# Mutating a nanobody against the ribonuclease P protein

Our target was the ribonuclease P protein component from the Terrabacteria group: MNKQYRVKRNEDIEAILKKKDSYSNKYFVVYKKENHEANNFRYAISVGKKIGNAVIRNKVKRQLRSAIDSILLPTSKMDVFVVAKKSILDISYAEMVKQLIYMFNKLNIENKGAKL

The starting nanobody, numbered sequentially along its chain, was: QVQLVESGGGSVQAGGSLRLSCAASGNIDDDWIFGWFRQAPGKEREGVAALLVLADFAYYADSVKGRFTVSLDNAKNTVYLQMNSLKPEDTALYYCAAVRPGYGRNPLEPEDLDYWGQGTQVTVSA

Modelled complex:
Amino acid sequence: MNKQYRVKRNEDIEAILKKKDSYSNKYFVVYKKENHEANNFRYAISVGKKIGNAVIRNKVKRQLRSAIDSILLPTSKMDVFVVAKKSILDISYAEMVKQLIYMFNKLNIENKGAKL
Amino acid sequence: QVQLVESGGGSVQAGGSLRLSCAASGNIDDDWIFGWFRQAPGKEREGVAALLVLADFAYYADSVKGRFTVSLDNAKNTVYLQMNSLKPEDTALYYCAAVRPGYGRNPLEPEDLDYWGQGTQVTVSA
């Protein structure tokens, strides 16, 4: 089941963005779209060049992957696109997880946050 | 506020290329969303390309995919539209537009953009 949670195609990301179903806070923007063609949760992450150098961006990407993997509900039929903001550098991983749960709840994205 | 100024329009024969520029100024942060639009005579304004700066992500109307590319020069706060393999059907007045990020807006929908430039004419002859 490895990598089944990743959205890779630009067309799939574009489809998420076109749904206009998103929420933003200080740390990230989260976009969602119901995915009727998949049997599981899928996500993509973007950490733009303005966040930092490649080392910093790769660290943030790994942290976001770990955070999403820790809260996702595998049977949820959702495509989710998470875009980091610069302020994400100012919080711990634990706070990143808490903020991500908050954002998923605001968007009605089923998650494991109530059990954590 | 935000000001947008397009340039680089002109006349070209079919198969040719043009590069449009959109210089952005005012209260523009790195996280704004930009769109390119066009309006041909007798037609409604339509979305051509979008750039989500914060996401490093661009997407396009089907009619221009593979021919048009949007990019950003951060140092100049300038968004570019590279138009290759131009067709007579690409003849239009081209606009740059922008909106704040995080509002769940589709930057290919004219109603979702808050700021607009004055436009630059592109004419493609057969």
């Amino acid at each position: 089941m490895n990598k089944q949670y990743r959205v890779k195609r630009n067309e799939d990301i574009e489809a998420i963005l076109k749904k206009k179903d998103s929420y933003s806070n200080k740390y990230f923007v989260v976009y969602k779209k119901e995915n009727h063609e998949a049997n599981n949760f899928r996500y993509a992450i973007s950490v733009g060049k303005k966040i930092g150098n490649a080392v910093i961006r790769n660290k943030v990407k790994r942290q976001l992957r770990s955070a999403i993997d820790s809260i996702l509900l595998p049977t949820s039929k959702m495509d989710v696109f998470v875009v980091a903001k610069k302020s994400i550098l100012d919080i711990s991983y634990a706070e990143m997880v808490k903020q991500l749960i908050y954002m998923f709840n605001k968007l009605n994205i089923e998650n494991k946050g109530a059990k954590l | 506020q935000v000001q947008l100024v397009e340039s680089g329009g002109g006349s070209v024969q079919a198969g040719g290329s043009l590069r449009l520029s959109c210089a952005a100024s005012g209260n523009i942060d790195d996280d704004w969303i930009f769109g390119w639009f066009r309006q041909a005579p007798g037609k409604e304004r339509e979305g051509v390309a979008a750039l989500l700066v914060l996401a490093d992500f661009a997407y396009y109307a089907d009619s221009v995919k593979g021919r048009f590319t949007v990019s950003l020069d951060n140092a100049k706060n300038t968004v570019y539209l590279q138009m290759n393999s131009l067709k007579p059907e690409d003849t239009a007045l081209y606009y740059c537009a922008a909106v704040r990020p995080g509002y769940g807006r589709n930057p290919l929908e004219p109603e979702d953009l808050d700021y607009w430039g004055q436009g630059t004419q592109v004419t493609v002859s057969a």

All the structures were predicted, and every verdict on binding was computed from their interfaces rather than measured.

## 1. R100Y

We began with R100Y, and the predicted effect was strongly positive. The starting nanobody could not be placed reliably on the target, yet the new Tyr100, in CDR3, made no lasting contact, so the contacts don't explain the gain. Perhaps removing a positive charge suited this lysine-rich target, or tyrosine steadied the loop. This became the template, the design on which further mutations were made.

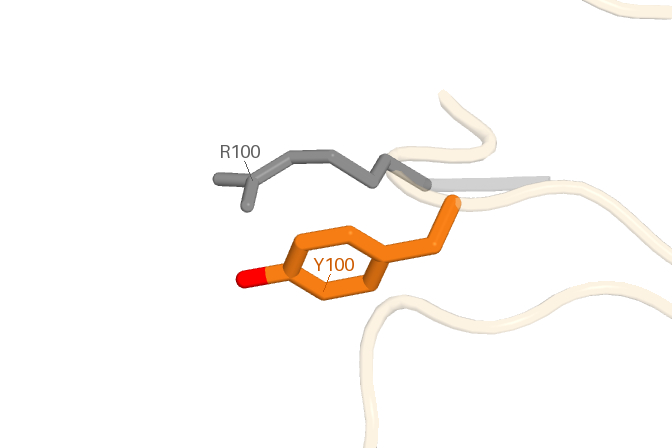
R100Y, with no target residue near enough to draw; close-ups show the old side chain in gray, the new one in orange and target residues in blue. Only one of the repeated predictions is pictured each time, with dashes for its possible hydrogen bonds; the text follows the consensus of the predictions, so the two can differ.

## 2. L54P/G104L

L54P/G104L was expected to hurt badly. In the template, CDR2's Leu54 rested against the target's Val83 and Lys85, while the backbone of CDR3's Gly104 hydrogen-bonded to the target's Ser22. With both replaced, the binding position became uncertain. Proline restricts a backbone and leucine adds bulk where glycine had none, so either could have been responsible. We kept the template.

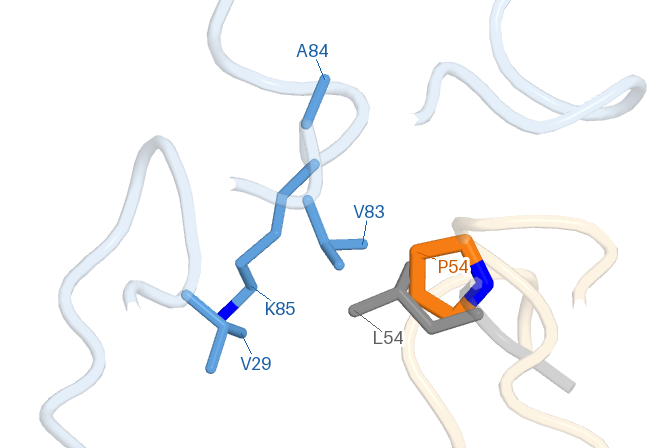
L54P with the target's Val29, Val83, Ala84 and Lys85.

## 3. I28D

Next came I28D, which was predicted to be harmful. Ile28 in CDR1 had only grazed the target's Lys50, and aspartate, despite its complementary charge, found no regular partner. Elsewhere, the binder's Glu109 settled against target Lys20, but its Tyr103 left target Ser24. Isoleucine may have helped shape CDR1, and it stayed.

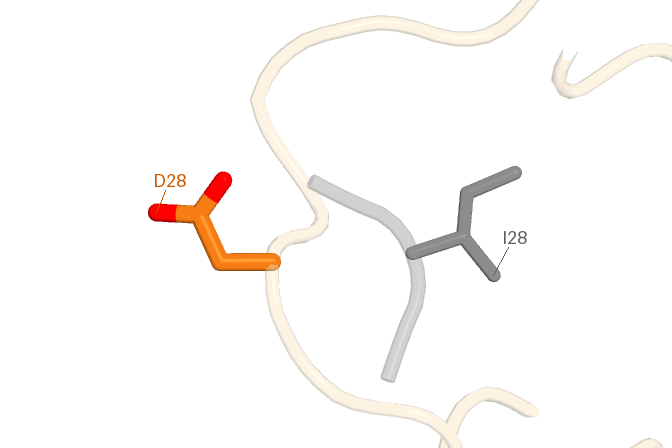
I28D, with the old binder laid onto the new pose and no target residue close enough to show.

## 4. F57I/E109Q

For F57I/E109Q, the predicted effect was strongly negative. CDR2's Phe57 had lain against Asn10, Ile13 and Leu17 on a target helix, and CDR3's Glu109 had formed a salt bridge with the target's Lys20. The variant gave up both an aromatic ring and a charge, and had no dependable docking position. This round couldn't separate the two losses, and neither mutation was kept.

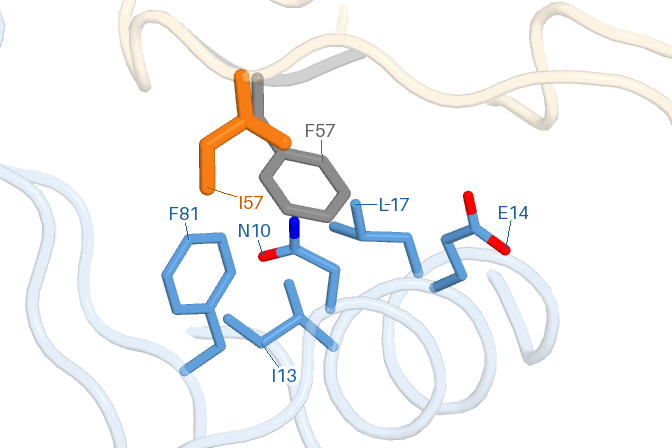
F57I with the target's Asn10, Ile13, Glu14, Leu17 and Phe81.

## 5. G104D

G104D was predicted to be harmless, though no improvement. Gly104's backbone hydrogen bond to target Ser22 disappeared, and the aspartate merely brushed that serine and target Lys20. However, the neighbouring binder residue, Tyr103, took up a backbone hydrogen bond to Ser22 and leaned on target Val29, which may have compensated. The template was unchanged.

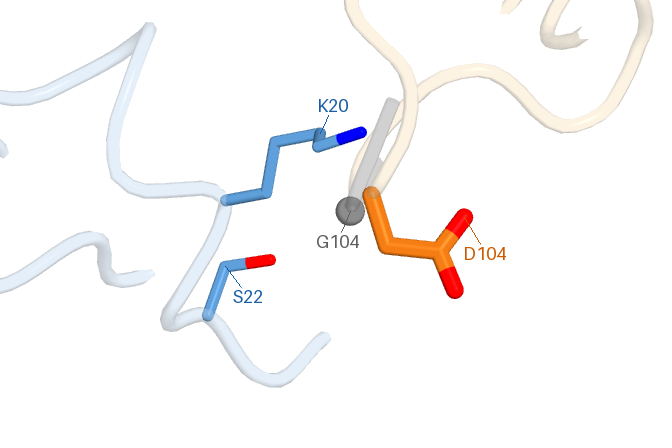
G104D beside the target's Lys20 and Ser22.

## 6. L52I/V53I

The CDR2 pair L52I/V53I was expected to help. Leu52 had sat against the target's Leu17, whereas Ile52 only skimmed Leu17 and Tyr31 of the target. Position 53 had no consistent contact before or after. Added contact therefore doesn't explain the result, though the isoleucines may have supported the loop's shape. Neither was tried alone, and both entered the template.

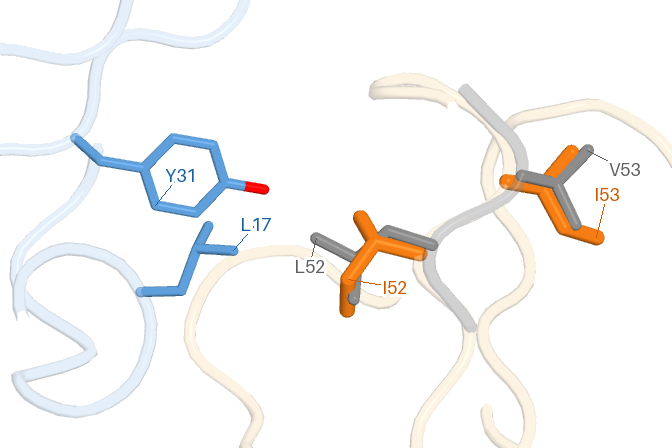
L52I/V53I with the target's Leu17 and Tyr31.

## 7. A58S

With A58S, the predicted effect was neutral. Neither alanine nor serine at this CDR2 position engaged the target, so the added hydroxyl apparently had little to do. We stayed with alanine.

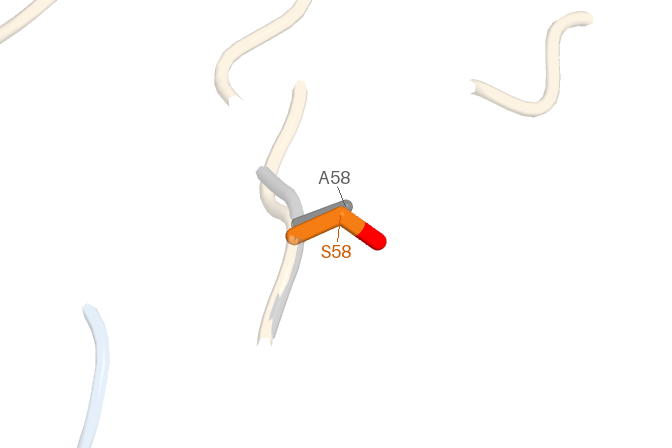
A58S, with no target residue within drawing range.

## 8. F57L

F57L was predicted to be very harmful. In the current template, Phe57 spanned Asn10, Ile13, Glu14 and Leu17 of the target helix, and leucine reached only Leu17. Here the position changed alone, and being hydrophobic was evidently not enough. The broad, flat ring seemed necessary to cover this surface, consistent with round 4. Phenylalanine remained.

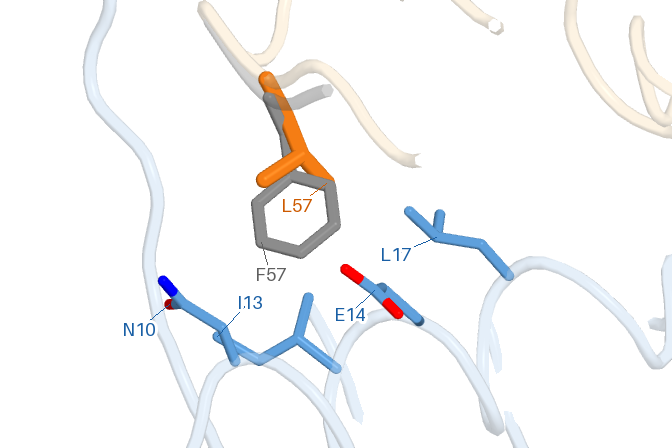
F57L against the target's Asn10, Ile13, Glu14 and Leu17.

## 9. D56N/G104T

We then came to D56N/G104T, which was expected to hurt considerably. CDR2's Asp56 had lightly touched the target's Ser46 and Lys49, and asparagine kept only the touch on Ser46. Thr104 lost glycine's hydrogen bond and just grazed target Lys20 and Ser22, while the binder's Tyr103 bonded to Ser22 instead.

A similar exchange had been tolerated in round 5. That raised the possibility that the missing negative charge near Lys49 mattered, but threonine's branched side chain could also have strained CDR3. Both mutations were dropped.

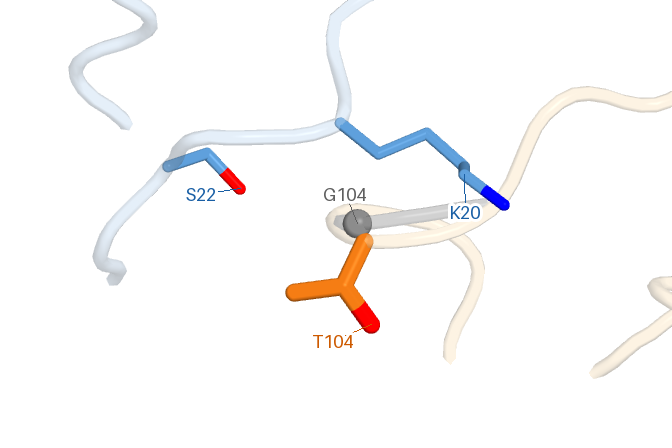
G104T beside the target's Lys20 and Ser22.

## 10. D112E

The predicted effect of D112E was negative. Aspartate and glutamate at this CDR3 position both formed a salt bridge with the target's Lys20, and the binder's Asn74 even gained contact with target Lys50. The contacts thus gave no clear reason for the decline, although the shorter acid may have fitted better. We retained Asp112.

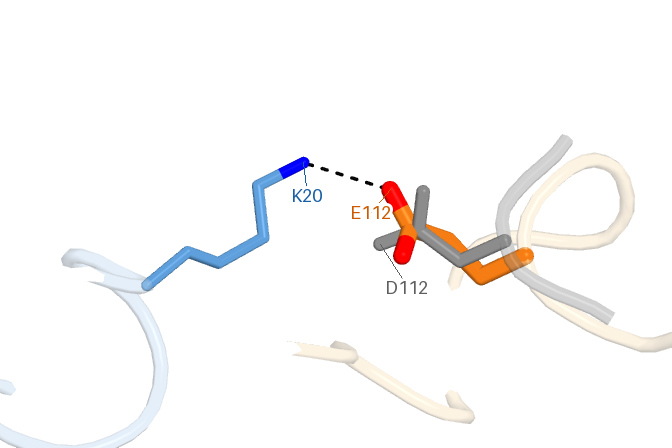
D112E with the target's Lys20.

## 11. F57E/N106Y

F57E/N106Y was expected to hurt severely. Phe57 had covered the target helix, and CDR3's Asn106 had nestled against target Lys20; afterwards, the model could not settle on a binding arrangement. Glutamate would put a charge beside the target's hydrophobic Ile13 and Leu17 and its like-charged Glu14. Given round 8, losing the ring was a plausible cause, but tyrosine's share was unknown. The template stood.

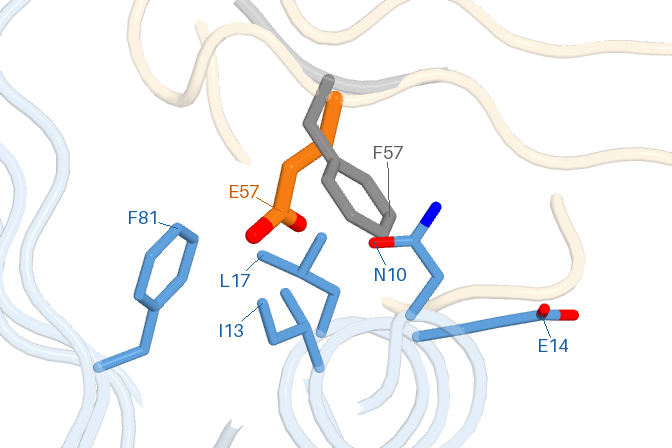
F57E, with the variant laid onto the earlier design's pose, near the target's Asn10, Ile13, Glu14, Leu17 and Phe81.

## 12. P101R

P101R was predicted to be harmless, with no clear benefit. Neither residue at this CDR3 position held on to the target. Elsewhere, the binder's Ile52 closed up against target Leu17, and its Tyr103 traded target Ser24 for Val29 and a backbone hydrogen bond to Ser22. Those shifts apparently amounted to little, and proline stayed.

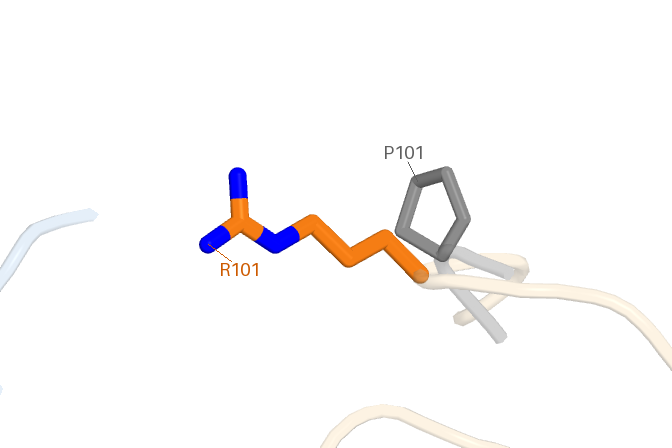
P101R, with no target residue near enough to appear.

## 13. D30Q/G104W

D30Q/G104W was predicted to be harmful. CDR1's Asp30 had both lain against the target's Lys50 and formed a salt bridge with it, and neutral glutamine preserved only the packing. Trp104 lost the backbone hydrogen bond and made just glancing contact with target Lys20 and Ser22. The binder's Tyr103 gained contact with target Val29 and a backbone hydrogen bond to target Tyr31. Either the lost charge or the added bulk might have outweighed those gains, and we kept neither mutation.

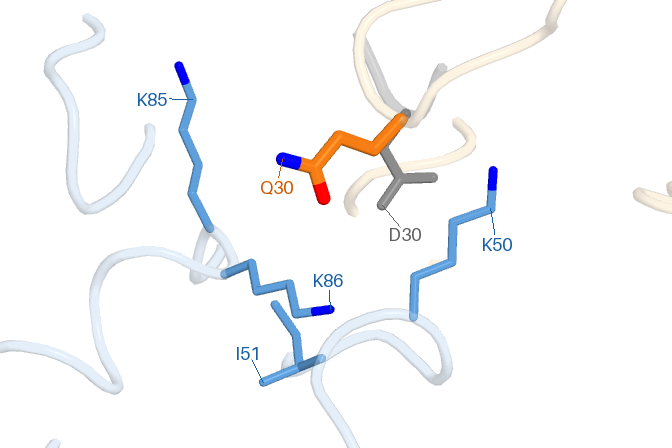
D30Q with the target's Lys50, Ile51, Lys85 and Lys86.

## 14. D31E

For D31E, the predicted effect was positive. CDR1's Asp31 had hardly reached the target's Lys85, while glutamate, one methylene longer, formed a salt bridge with it. The binder's Asp30 lost its own salt bridge to target Lys50, but the exchange appeared worthwhile. The same substitution had been unfavorable at position 112, where aspartate already reached its lysine, suggesting that extra length paid when there was a gap to close. Glu31 joined the template.

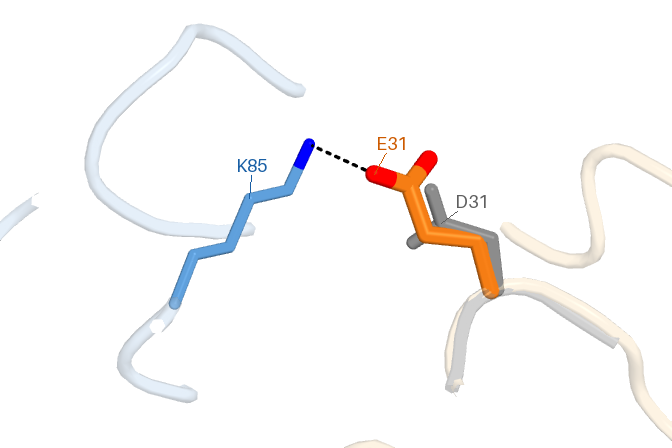
D31E with the target's Lys85.

## 15. P101R

P101R returned on the updated template, and its predicted effect was neutral. Again, neither proline nor arginine had a persistent target contact. The binder's Ile52 gained packing with target Leu17, and its Tyr103 met target Tyr31 and made a backbone hydrogen bond to Ser22. Extra contacts did not translate into a better design, so the mutation was left out.

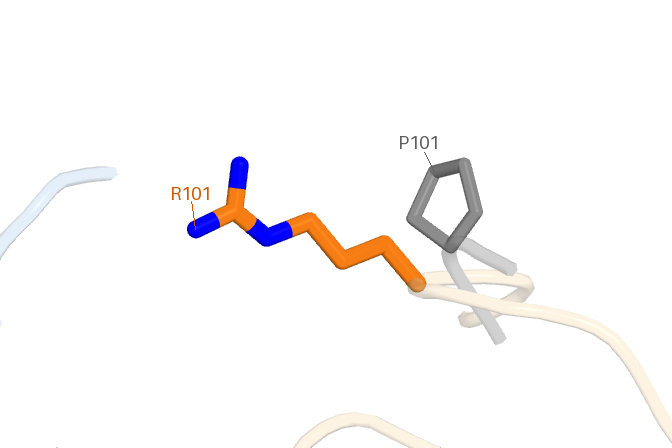
P101R on the updated template, with no target residue in drawing range.

## 16. L54V/R105P

L54V/R105P was expected to hurt a great deal. Leu54 had rested on the target's Val83 and Lys85, and CDR3's Arg105 had only brushed target Lys20. The variant could no longer be positioned with confidence. Valine may have been too short, or proline may have distorted CDR3. As in round 2, Leu54 did not change alone, so its importance remained an inference. The template was retained.

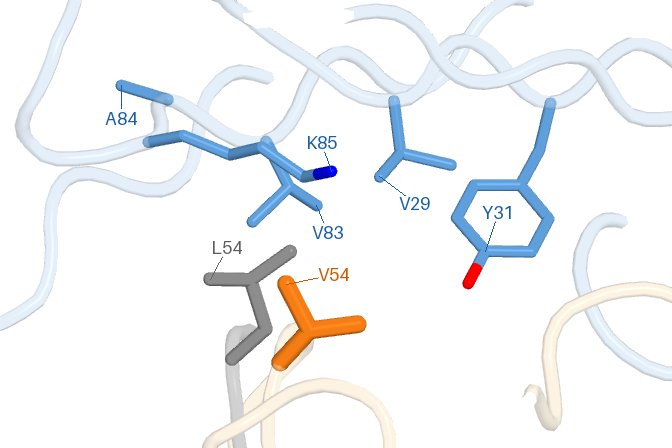
L54V with the target's Val29, Tyr31, Val83, Ala84 and Lys85.

## 17. A58S

A58S, repeated with Glu31 now present, was predicted to be harmless but no help. Both side chains again lacked any stable contact with the target, and alanine was kept.

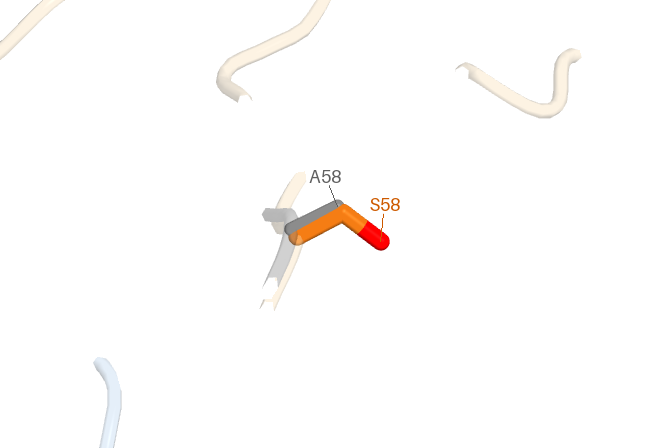
A58S on the updated template, with no target residue close enough to draw.

## What the predictions favored

The best design came from round 14 and carried D31E/L52I/V53I/R100Y. Its interface was modelled with confidence, and it was predicted to bind far better than the start.

Its sequence was: QVQLVESGGGSVQAGGSLRLSCAASGNIDDEWIFGWFRQAPGKEREGVAALIILADFAYYADSVKGRFTVSLDNAKNTVYLQMNSLKPEDTALYYCAAVYPGYGRNPLEPEDLDYWGQGTQVTVSA

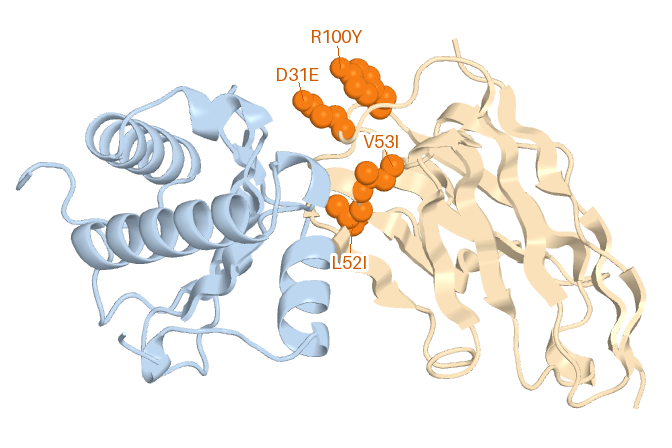
The whole final complex, with the target in pale blue, the binder in pale orange and side chains that differ from the start as orange spheres.

So what did this target want? Above all, the predictions favored a broad aromatic ring at binder position 57, covering the target helix from Asn10 to Leu17. The binder's Tyr59 lay along the same helix, and its framework Lys65 paired with target Glu14. On the target's strands, the binder's Leu54 met Val83, Ala55 met Phe81 and Val83 and hydrogen-bonded through its backbone to Ser46, and Tyr103 covered Ser24 and Val29. Of these positions, only 57 was tested alone.

Around that hydrophobic patch, the predictions favored acids of suitable length facing the target's lysines: Glu31 for Lys85, and Glu109 and Asp112 for Lys20, with Asp30 resting against Lys50. They also favored Tyr100 and the Ile52/Ile53 pair, apparently for indirect reasons. At binder position 104, glycine bonded to target Ser22 and aspartate was tolerated.

The clearest things to avoid were shrinking Phe57, lengthening Asp112 and replacing Ile28 with aspartate. Changing Leu54, neutralizing the binder's acids, or putting leucine, threonine or tryptophan at 104 also looked unfavorable in the predictions, though only ever alongside another mutation.